A methionine, the first of three set close together in one helix, was the most distinctive residue of the site examined here. The target was a polyketide cyclase/dehydrase from Bacteroidia, possibly one domain of a larger protein, and the binder was a nanobody.

Target sequence: MTTYESDIKTISSNEEVVFGILSDLNNLKKIQEQNPPTDKVKDLEFDTDSCKFVVEGFGKIGFKIIEREPNKTIKFESENAPVNVNVWIQLKQIEENKTAMKLTVKADLPAMIKMMVDKKLKEGVNMVADLLAKGLNK

Starting nanobody: QVQLVESGGGLVQAGGSLRLSCVVSGSTFIKFIHGWYRQAPGKQRELVAAIRDDDTEDYVDSVKGRFTISKDNAKKTVYLQMNSLKPEDTADYFCNLTSLFRLNNQVWGQGTQVTVSS

Co-folded model of the target and the binder:
């Protein structure tokens, strides 16, 4: 089992606001549109519970929200991925209008695949966290 | 039903060379990554080298510059050229195929023993 964690990001809003925005993935479309695409995926599609994108050679892969723990955690599970991947967005309010956010990704990667993607996945998880924080901070 | 048959192992003195071969038989309509792993006595099986369908090669640091992975698609064979062998390279060497569409779908060979004497 391989785990990738983003750095902790600080958002200038209370956890209810942050959770409410992140709980509807259509809001991620607005965040993505306000920030230039980071380029590694194509054809991003969002709905309330899911996002989908095209990875060269693998076709359309997605993530679906499978658990919402109010104001604390949103859990995702992969769809059509070559291995099951889970993602957590974890929130902790640290001040009245300041929330810490961290992304965690877990997958059971064979050694050959881990060698190929390890650095890219660590960087990618942190980049997504940065984009979310930037969008959530306006 | 994909099968892998390794050959080319044996006893060699330190500084010597061996070439391992892995013949792949059966259907290959699924994209795969080919790899070599090794397992020394009392140790976990570890990746040594991998080659992708676009011929991109990957190596662990301990073998870089000494080992070369290659493949011959016409012969359905994957090779591991091992040069400048050291006693710590002593292990059972295993050929592996890993499906890019189902990463838990792996095929293993039976292994071939490499022994490097001091």
């Amino acid at each position: 089992m391989t785990t990738y964690e983003s750095d902790i990001k600080t958002i200038s809003s209370n956890e209810e606001v942050v959770f409410g925005i992140l709980s509807d993935l259509n809001n991620l479309k607005k965040i993505q549109e306000q920030n230039p695409p980071t380029d590694k995926v194509k054809d991003l599609e969002f709905d309330t519970d899911s996002c989908k994108f095209v990875v060269e050679g693998f076709g359309k892969i997605g993530f679906k929200i499978i658990e919402r723990e109010p104001n604390k955690t949103i859990k995702f599970e992969s769809e059509n991925a070559p291995v099951n991947v889970n993602v957590w967005i974890q929130l902790k309010q640290i001040e009245e209008n300041k929330t810490a956010m961290k992304l965690t990704v877990k997958a059971d990667l064979p050694a050959m695949i881990k060698m190929m993607v390890d650095k890219k996945l660590k960087e990618g998880v942190n980049m997504v966290a940065d984009l979310l924080a930037k969008g959530l901070n306006k | 039903q994909v099968q892998l048959v390794e050959s080319g192992g044996g006893l060699v003195q330190a500084g010597g060379s061996l070439r391992l071969s892995c013949v792949v038989s059966g259907s290959t309509f699924i994209k795969f990554i080919h790899g070599w792993y090794r397992q020394a006595p009392g140790k976990q099986r570890e990746l040594v080298a991998a080659i992708r369908d676009d011929d991109t090669e990957d190596y662990v640091d301990s073998v870089k510059g000494r080992f070369t992975i290659s493949k011959d698609n016409a012969k359905k064979t994957v090779y591991l050229q091992m040069n400048s062998l050291k006693p710590e390279d002593t292990a059972d060497y295993f050929c592996n195929l890993t499906s890019l569409f189902r990463l838990n779908n792996q095929v293993w060979g039976q292994g071939t023993q490499v022994t490097v004497s001091s």

All structures and outcomes below came from a prediction model rather than measurement, and real binding may differ. Nanobody residues are numbered sequentially, not by an antibody scheme. Every mutation was in the nanobody, and each variant was compared with the working design, the best found up to that point.

## Variant 1: CDR1 and CDR3

Ile33→Trp + Asn96→Met + Thr98→Phe were made in the starting nanobody, which had no reliable pose and so no contacts to assign. The variant ranked worse. It also lacked a dependable placement, leaving no structural explanation for the decline.

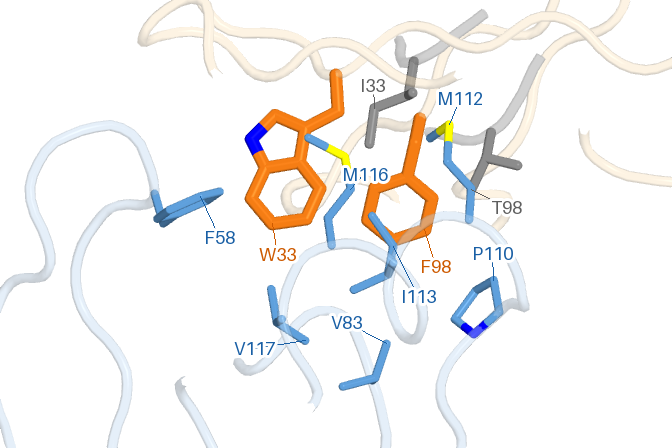
Ile33→Trp and Thr98→Phe near the target's Pro110, Met112, Ile113 and Met116, with old side chains gray, new ones orange and target residues blue. These views use one predicted model apiece and draw its polar contacts as dashes; the discussion ignores those that don't recur across predictions.

## Variant 2: position 33

Ile33→Val removed one methyl group from a CDR1 residue whose contacts were still unknown. Predicted affinity was far higher, and this became the working design. A credible pose emerged, with Val33 against the target's Met112 and Met116. A compact hydrophobic side chain probably let the helix settle where isoleucine or tryptophan would crowd it.

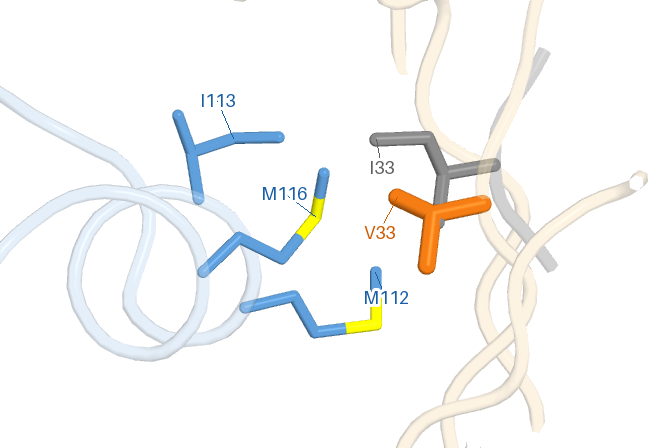
Ile33→Val beside the target's Met112, Ile113 and Met116.

## Variant 3: position 100

Leu100→Val shortened a CDR3 residue that rested on the target's Phe58 and Met116. This was computed to be unfavorable. Val100 only grazed the target's Phe58 and Pro82, although the binder's Thr98 gained contact with Pro110. With these neighbors, valine seemed too short to replace leucine's packing.

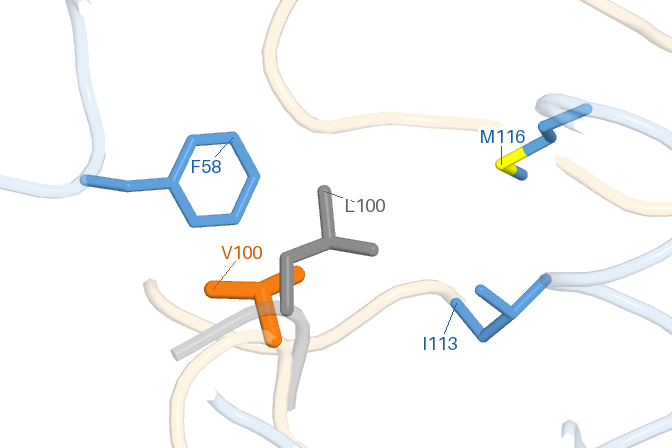
Leu100→Val with the target's Phe58, Ile113 and Met116.

## Variant 4: position 58

Asp58→Glu lengthened a CDR2 residue lying against the target's Met115. Predicted affinity was essentially unchanged, and aspartate stayed. Glu58 reached both Met115 and Met116, while the binder's Thr98 lost the target's Ile113. Either acidic side chain appeared acceptable here.

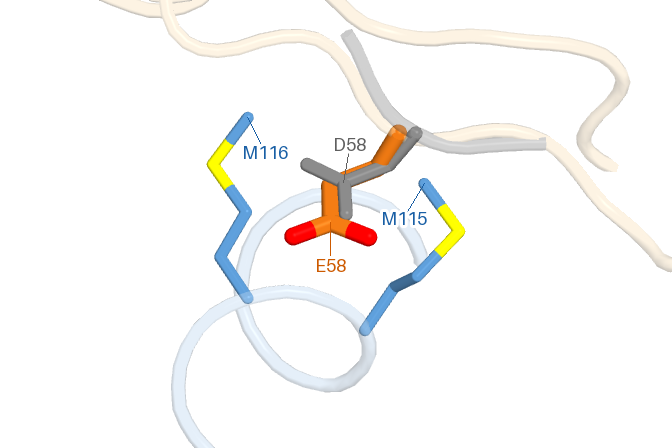
Asp58→Glu next to the target's Met115 and Met116.

## Variant 5: positions 58, 96, 100 and 101

The mutations were Asp58→Ala + Asn96→Gln + Leu100→Ile + Phe101→Ser. Asp58 had touched the target's Met115, Asn96 its Met112, Leu100 its Phe58 and Met116, and Phe101 its Phe58. The result was expected to be a much weaker binder. No trustworthy pose remained. Losing an aromatic partner for the target's Phe58 may have contributed, but the effects could not be separated.

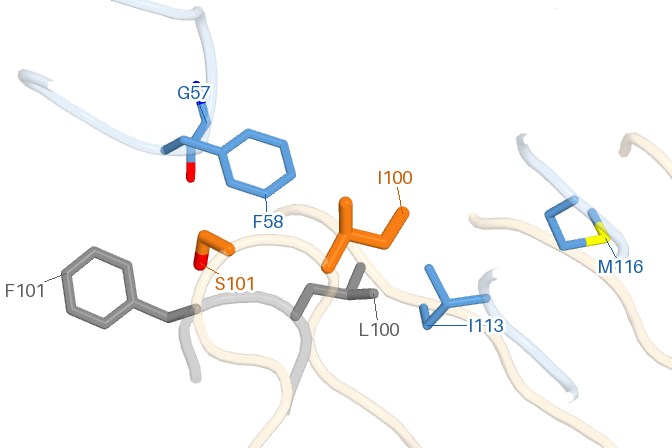
Leu100→Ile and Phe101→Ser near the target's Gly57, Phe58, Ile113 and Met116.

## Variant 6: position 98

Thr98→Ile replaced a small polar CDR3 residue that contacted the target's Ile113. It ranked far worse. Ile98 lay against the target's Pro110 and Met112 instead, and the nanobody's pose shifted. The surface suited a hydrophobic residue, but this version of the nanobody apparently could not fit the extra bulk without moving.

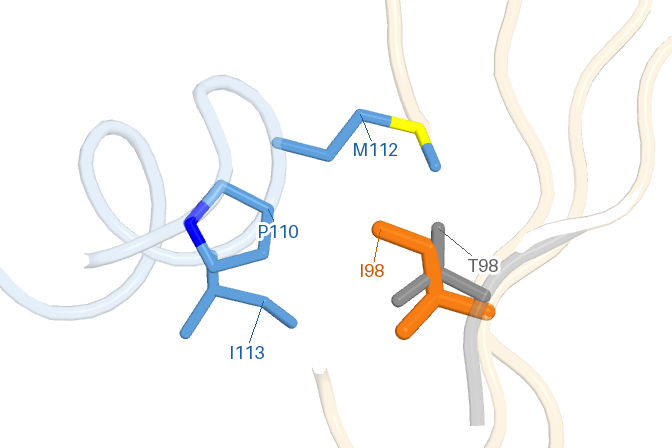
Thr98→Ile beside the target's Pro110, Met112 and Ile113.

## Variant 7: positions 58, 100 and 103

In Asp58→Asn + Leu100→Met + Leu103→Val, the first two residues had covered the target's Met115, Phe58 and Met116. Leu103 had nestled among the target's Pro82, Val83, Pro110 and Ile113, with a backbone-to-backbone hydrogen bond to Pro82. The set was expected to reduce affinity sharply. The model could no longer place the nanobody reliably. Valine may have underfilled the space around position 103, though the other mutations could also have been responsible.

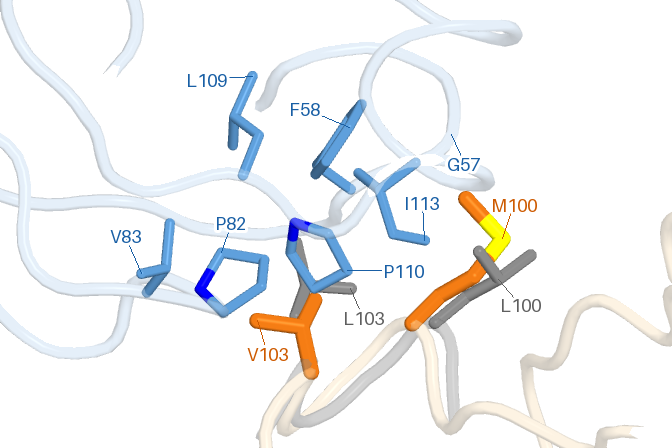
Leu103→Val and Leu100→Met with the target's Phe58, Pro82, Val83, Pro110 and Ile113.

## Variant 8: positions 50, 52 and 98

Ala50→Thr + Arg52→Lys + Thr98→Asn altered residues that touched the target's Met112, Met116 and Ile113, respectively. Predicted affinity was much lower, and the pose became uncertain. All the replacements were polar or charged, plausibly a poor match for this greasy face of the helix.

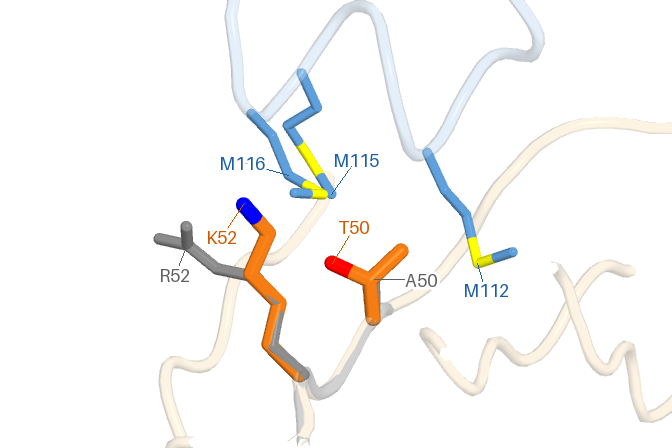
Arg52→Lys and Ala50→Thr, laid onto the earlier design's pose, with the target's Met112, Met115 and Met116.

## Variant 9: positions 52, 98, 100 and 103

This variant combined Arg52→Leu + Thr98→Ile + Leu100→Val + Leu103→Phe. On the target, Arg52 had touched Met116, Thr98 had touched Ile113, Leu100 had met Phe58 and Met116, and Leu103 had sat among Pro82, Val83, Pro110 and Ile113. The combination ranked better and became the working design.

Phe103 kept leucine's partners and the backbone hydrogen bond, adding the target's Phe58 and Leu109. Ile98 spanned Pro110, Met112 and Ile113, Val100 met Phe58, and Leu52 covered Met116 without bringing a charge to it. The binder's Ala50 and Thr56 also reached Met116, Val33 traded Met116 for Ile113, and Tyr37 lost Ala111.

Thr98→Ile and Leu100→Val had each been computed to be unfavorable alone. Their new neighbors may have let them fit differently, or the other mutations may have outweighed their cost. No single mutation could be credited.

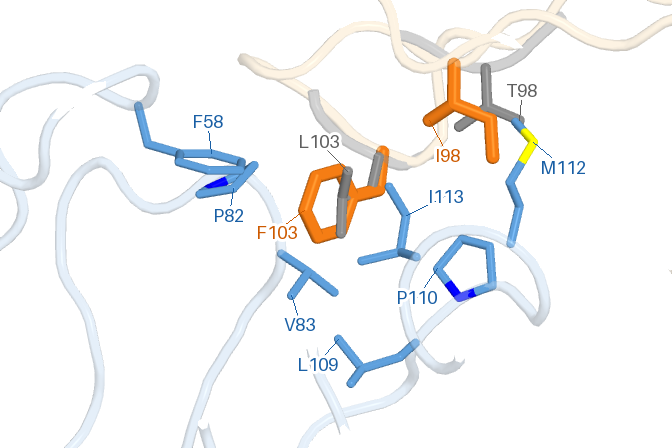
Leu103→Phe and Thr98→Ile among the target's Phe58, Pro82, Val83, Leu109, Pro110, Met112 and Ile113.

## Variant 10: positions 58, 100 and 101

Asp58→Phe + Val100→Trp + Phe101→Tyr came next. Asp58 had rested on the target's Met115 and Met116, Val100 on its Phe58, and Phe101 had brushed its Phe58, Ala81 and Pro82. The variant ranked far worse. Trp100 and Tyr101 both met the target's Phe58, Trp100 added Ile113, and position 58 kept its methionines. However, the target's Met116 exchanged the binder's Ala50 and Thr56 for Val33, suggesting that the larger rings disturbed the fit.

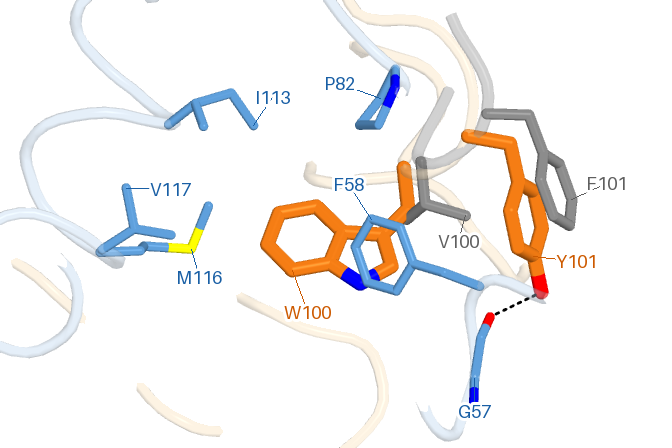
Val100→Trp and Phe101→Tyr near the target's Phe58, Pro82, Ile113 and Met116.

## Variant 11: positions 34, 50 and 96

His34→Ile + Ala50→Ile + Asn96→Val changed residues around the target's Met112. His34 and Asn96 had only skimmed it, while Ala50 lay against it and Met116. A much weaker binder was expected, and no reliable pose survived. As in variant 8, enlarging Ala50 may have taken space the methionines needed, although that was never tested alone.

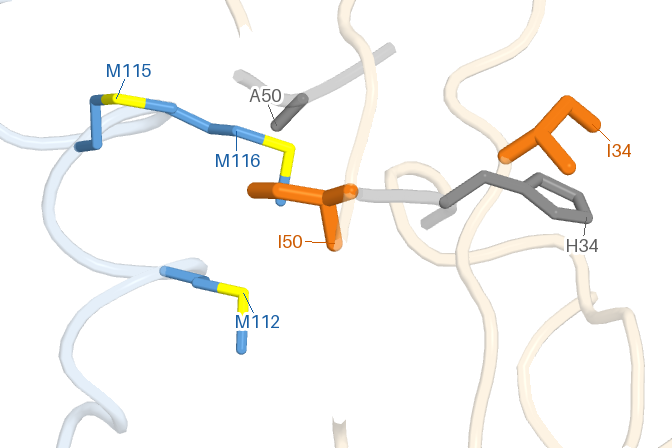
Ala50→Ile and His34→Ile beside the target's Met112, Met115 and Met116.

## Variant 12: position 58

Asp58→Asn removed the charge from the residue contacting the target's Met115 and Met116 while preserving its size. Predicted affinity was lower. Asn58 kept both partners, but Met116 again exchanged the binder's Ala50 and Thr56 for Val33. Since glutamate had been tolerated, negative charge seemed to matter, though the contacts revealed no charged partner to explain why.

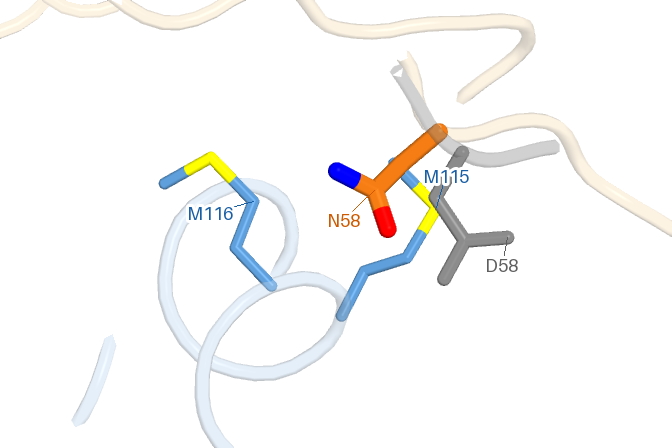
Asp58→Asn with the target's Met115 and Met116.

## Variant 13: positions 34, 57 and 102

His34→Leu + Glu57→Ser + Arg102→Asn involved residues that only grazed the target's Met112, Met116 and Pro82, respectively. Together they were expected to enhance affinity, and the variant became the working design. The replacements touched the same partners just as lightly, and the binder's Thr56 loosened from Met116. The contacts did not explain the gain.

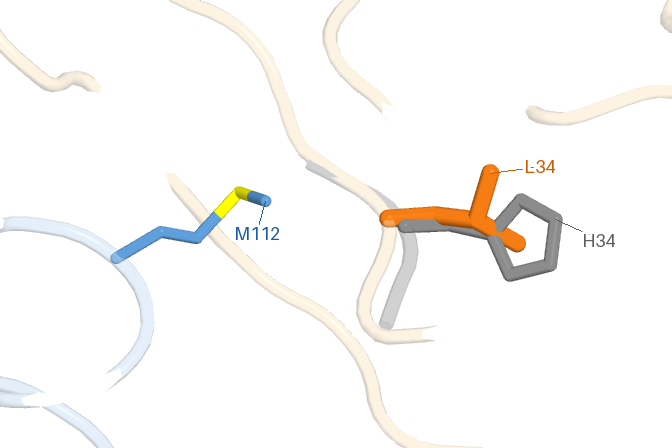
His34→Leu near the target's Met112.

## Variant 14: position 28

Thr28→Val swapped a hydroxyl for a methyl group at a CDR1 position with no lasting target contact. The ranking hardly moved, so threonine was retained. Val28 likewise stayed clear of the target, which probably made the choice unimportant.

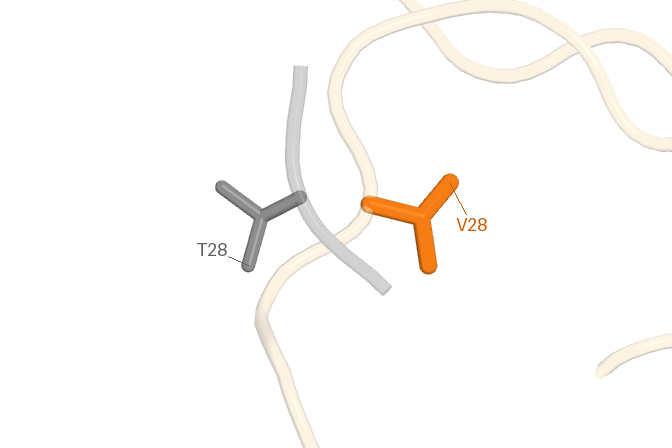
Thr28→Val, with no target residue close enough to be drawn.

## Variant 15: position 56

Thr56→Ala trimmed a CDR2 residue that brushed the target's Met116. It was computed to be neutral and was not kept. Ala56 made the same faint contact, suggesting that threonine's extra atoms contributed little.

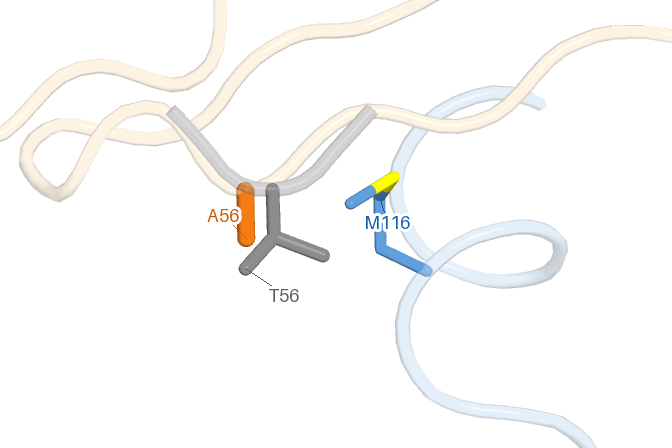
Thr56→Ala beside the target's Met116.

## Variant 16: positions 34, 101 and 102

Before Leu34→Arg + Phe101→His + Asn102→Leu, Phe101 had leaned on the target's Phe58, while Leu34 and Asn102 lightly touched its Met112 and Pro82. The set was computed to be strongly unfavorable. The pose was no longer dependable. A charge near Met112 or a more polar ring against Phe58 could each have been costly, but neither was isolated.

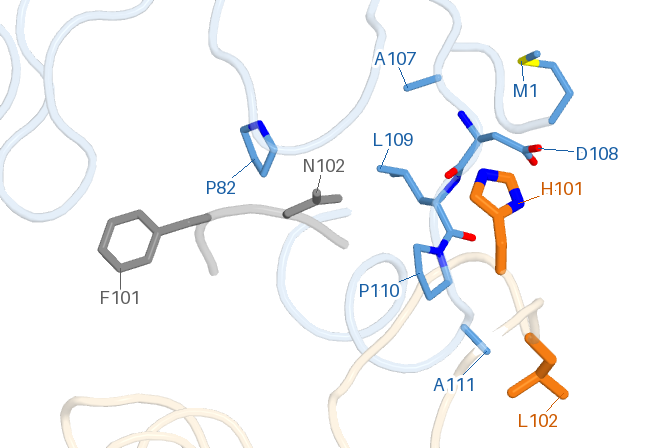
Phe101→His and Asn102→Leu, laid onto the earlier design's pose, with target residues including Pro82, Leu109 and Pro110.

## Variant 17: position 56

Thr56→Ser kept the hydroxyl but dropped the methyl of the residue skimming the target's Met116. Predicted affinity stayed about level, and the working design stood. Ser56 remained at the fringe of Met116, so this position appeared indifferent among the small residues tried.

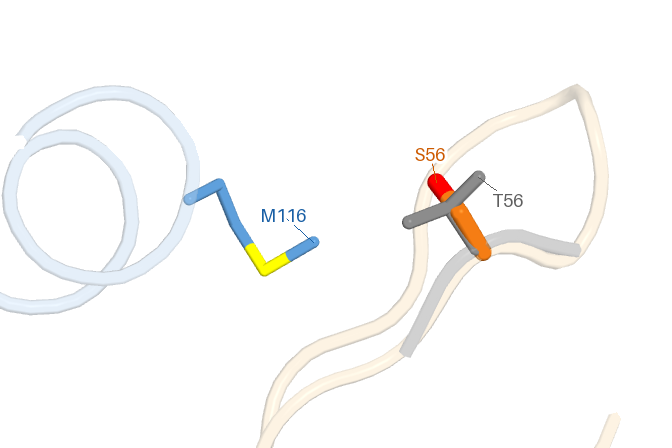
Thr56→Ser near the target's Met116.

## Variant 18: position 58

Asp58→Phe put an aromatic ring where aspartate had contacted the target's Met115 and Met116. It ranked worse. The ring kept both partners, but packing changed elsewhere. The binder's Ala50 lost Met116 as Val33 gained it, Tyr37 gained Ala111, Val100 lost the target's Phe58, and Phe103 traded Leu109 for that same phenylalanine. Aromatic rings often pair well with methionine, yet this result again suggested a preference for an acid here.

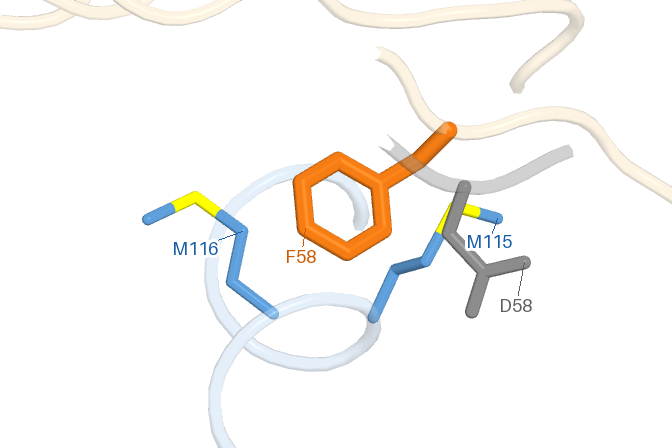
Asp58→Phe against the target's Met115 and Met116.

## The final design

Variant 13 was the overall best and ranked far better than the start, with a moderately confident predicted interface. It carried Ile33→Val + His34→Leu + Arg52→Leu + Glu57→Ser + Thr98→Ile + Leu100→Val + Arg102→Asn + Leu103→Phe.

Final nanobody: QVQLVESGGGLVQAGGSLRLSCVVSGSTFIKFVLGWYRQAPGKQRELVAAILDDDTSDYVDSVKGRFTISKDNAKKTVYLQMNSLKPEDTADYFCNLISVFNFNNQVWGQGTQVTVSS

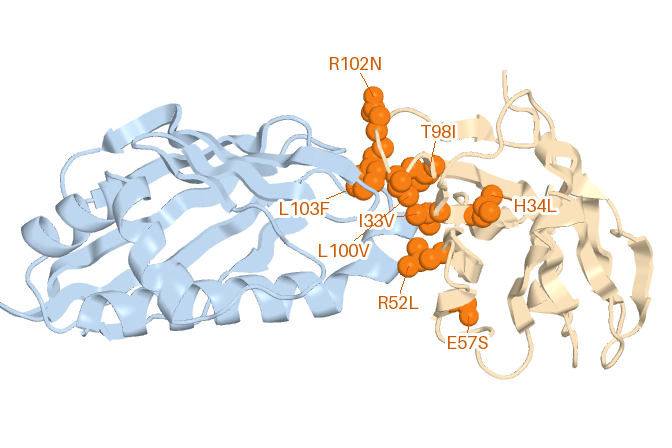
The whole final complex, with the target pale blue, the binder pale orange and side chains that differ from the start as orange spheres.

## What the target wanted from a binder

The predictions favored closely fitted, mostly hydrophobic packing around the target's Met112. The binder's Val33, Ala50, Asn96 and Ile98 surrounded it, together with the unmutated framework residues Leu47 and Tyr37, the latter also hydrogen-bonding to its backbone. Small side chains were favored at 33 and probably at 50, while Leu52 gave the target's Met116 a nonpolar cover. Position 58 did best with an acid, despite lying against methionines.

In CDR3, the favored arrangement had a large hydrophobic residue at 103, filling the space among the target's Pro82, Val83, Leu109, Pro110 and Ile113 and keeping the backbone hydrogen bond to Pro82. The binder's Val100 and Phe101 covered the target's Phe58. Ile98 and Val100 were supported only in company with Leu52 and Phe103. Positions 28 and 56 tolerated the small changes tried.

The predictions argued against neutralizing Asp58 and against altering 98 or 100 in isolation as tried here. Less certainly, because the evidence came from combined mutations, they also disfavored enlarging Ala50, shrinking 103, making 101 more polar, and adding bulky rings simply to gain contact.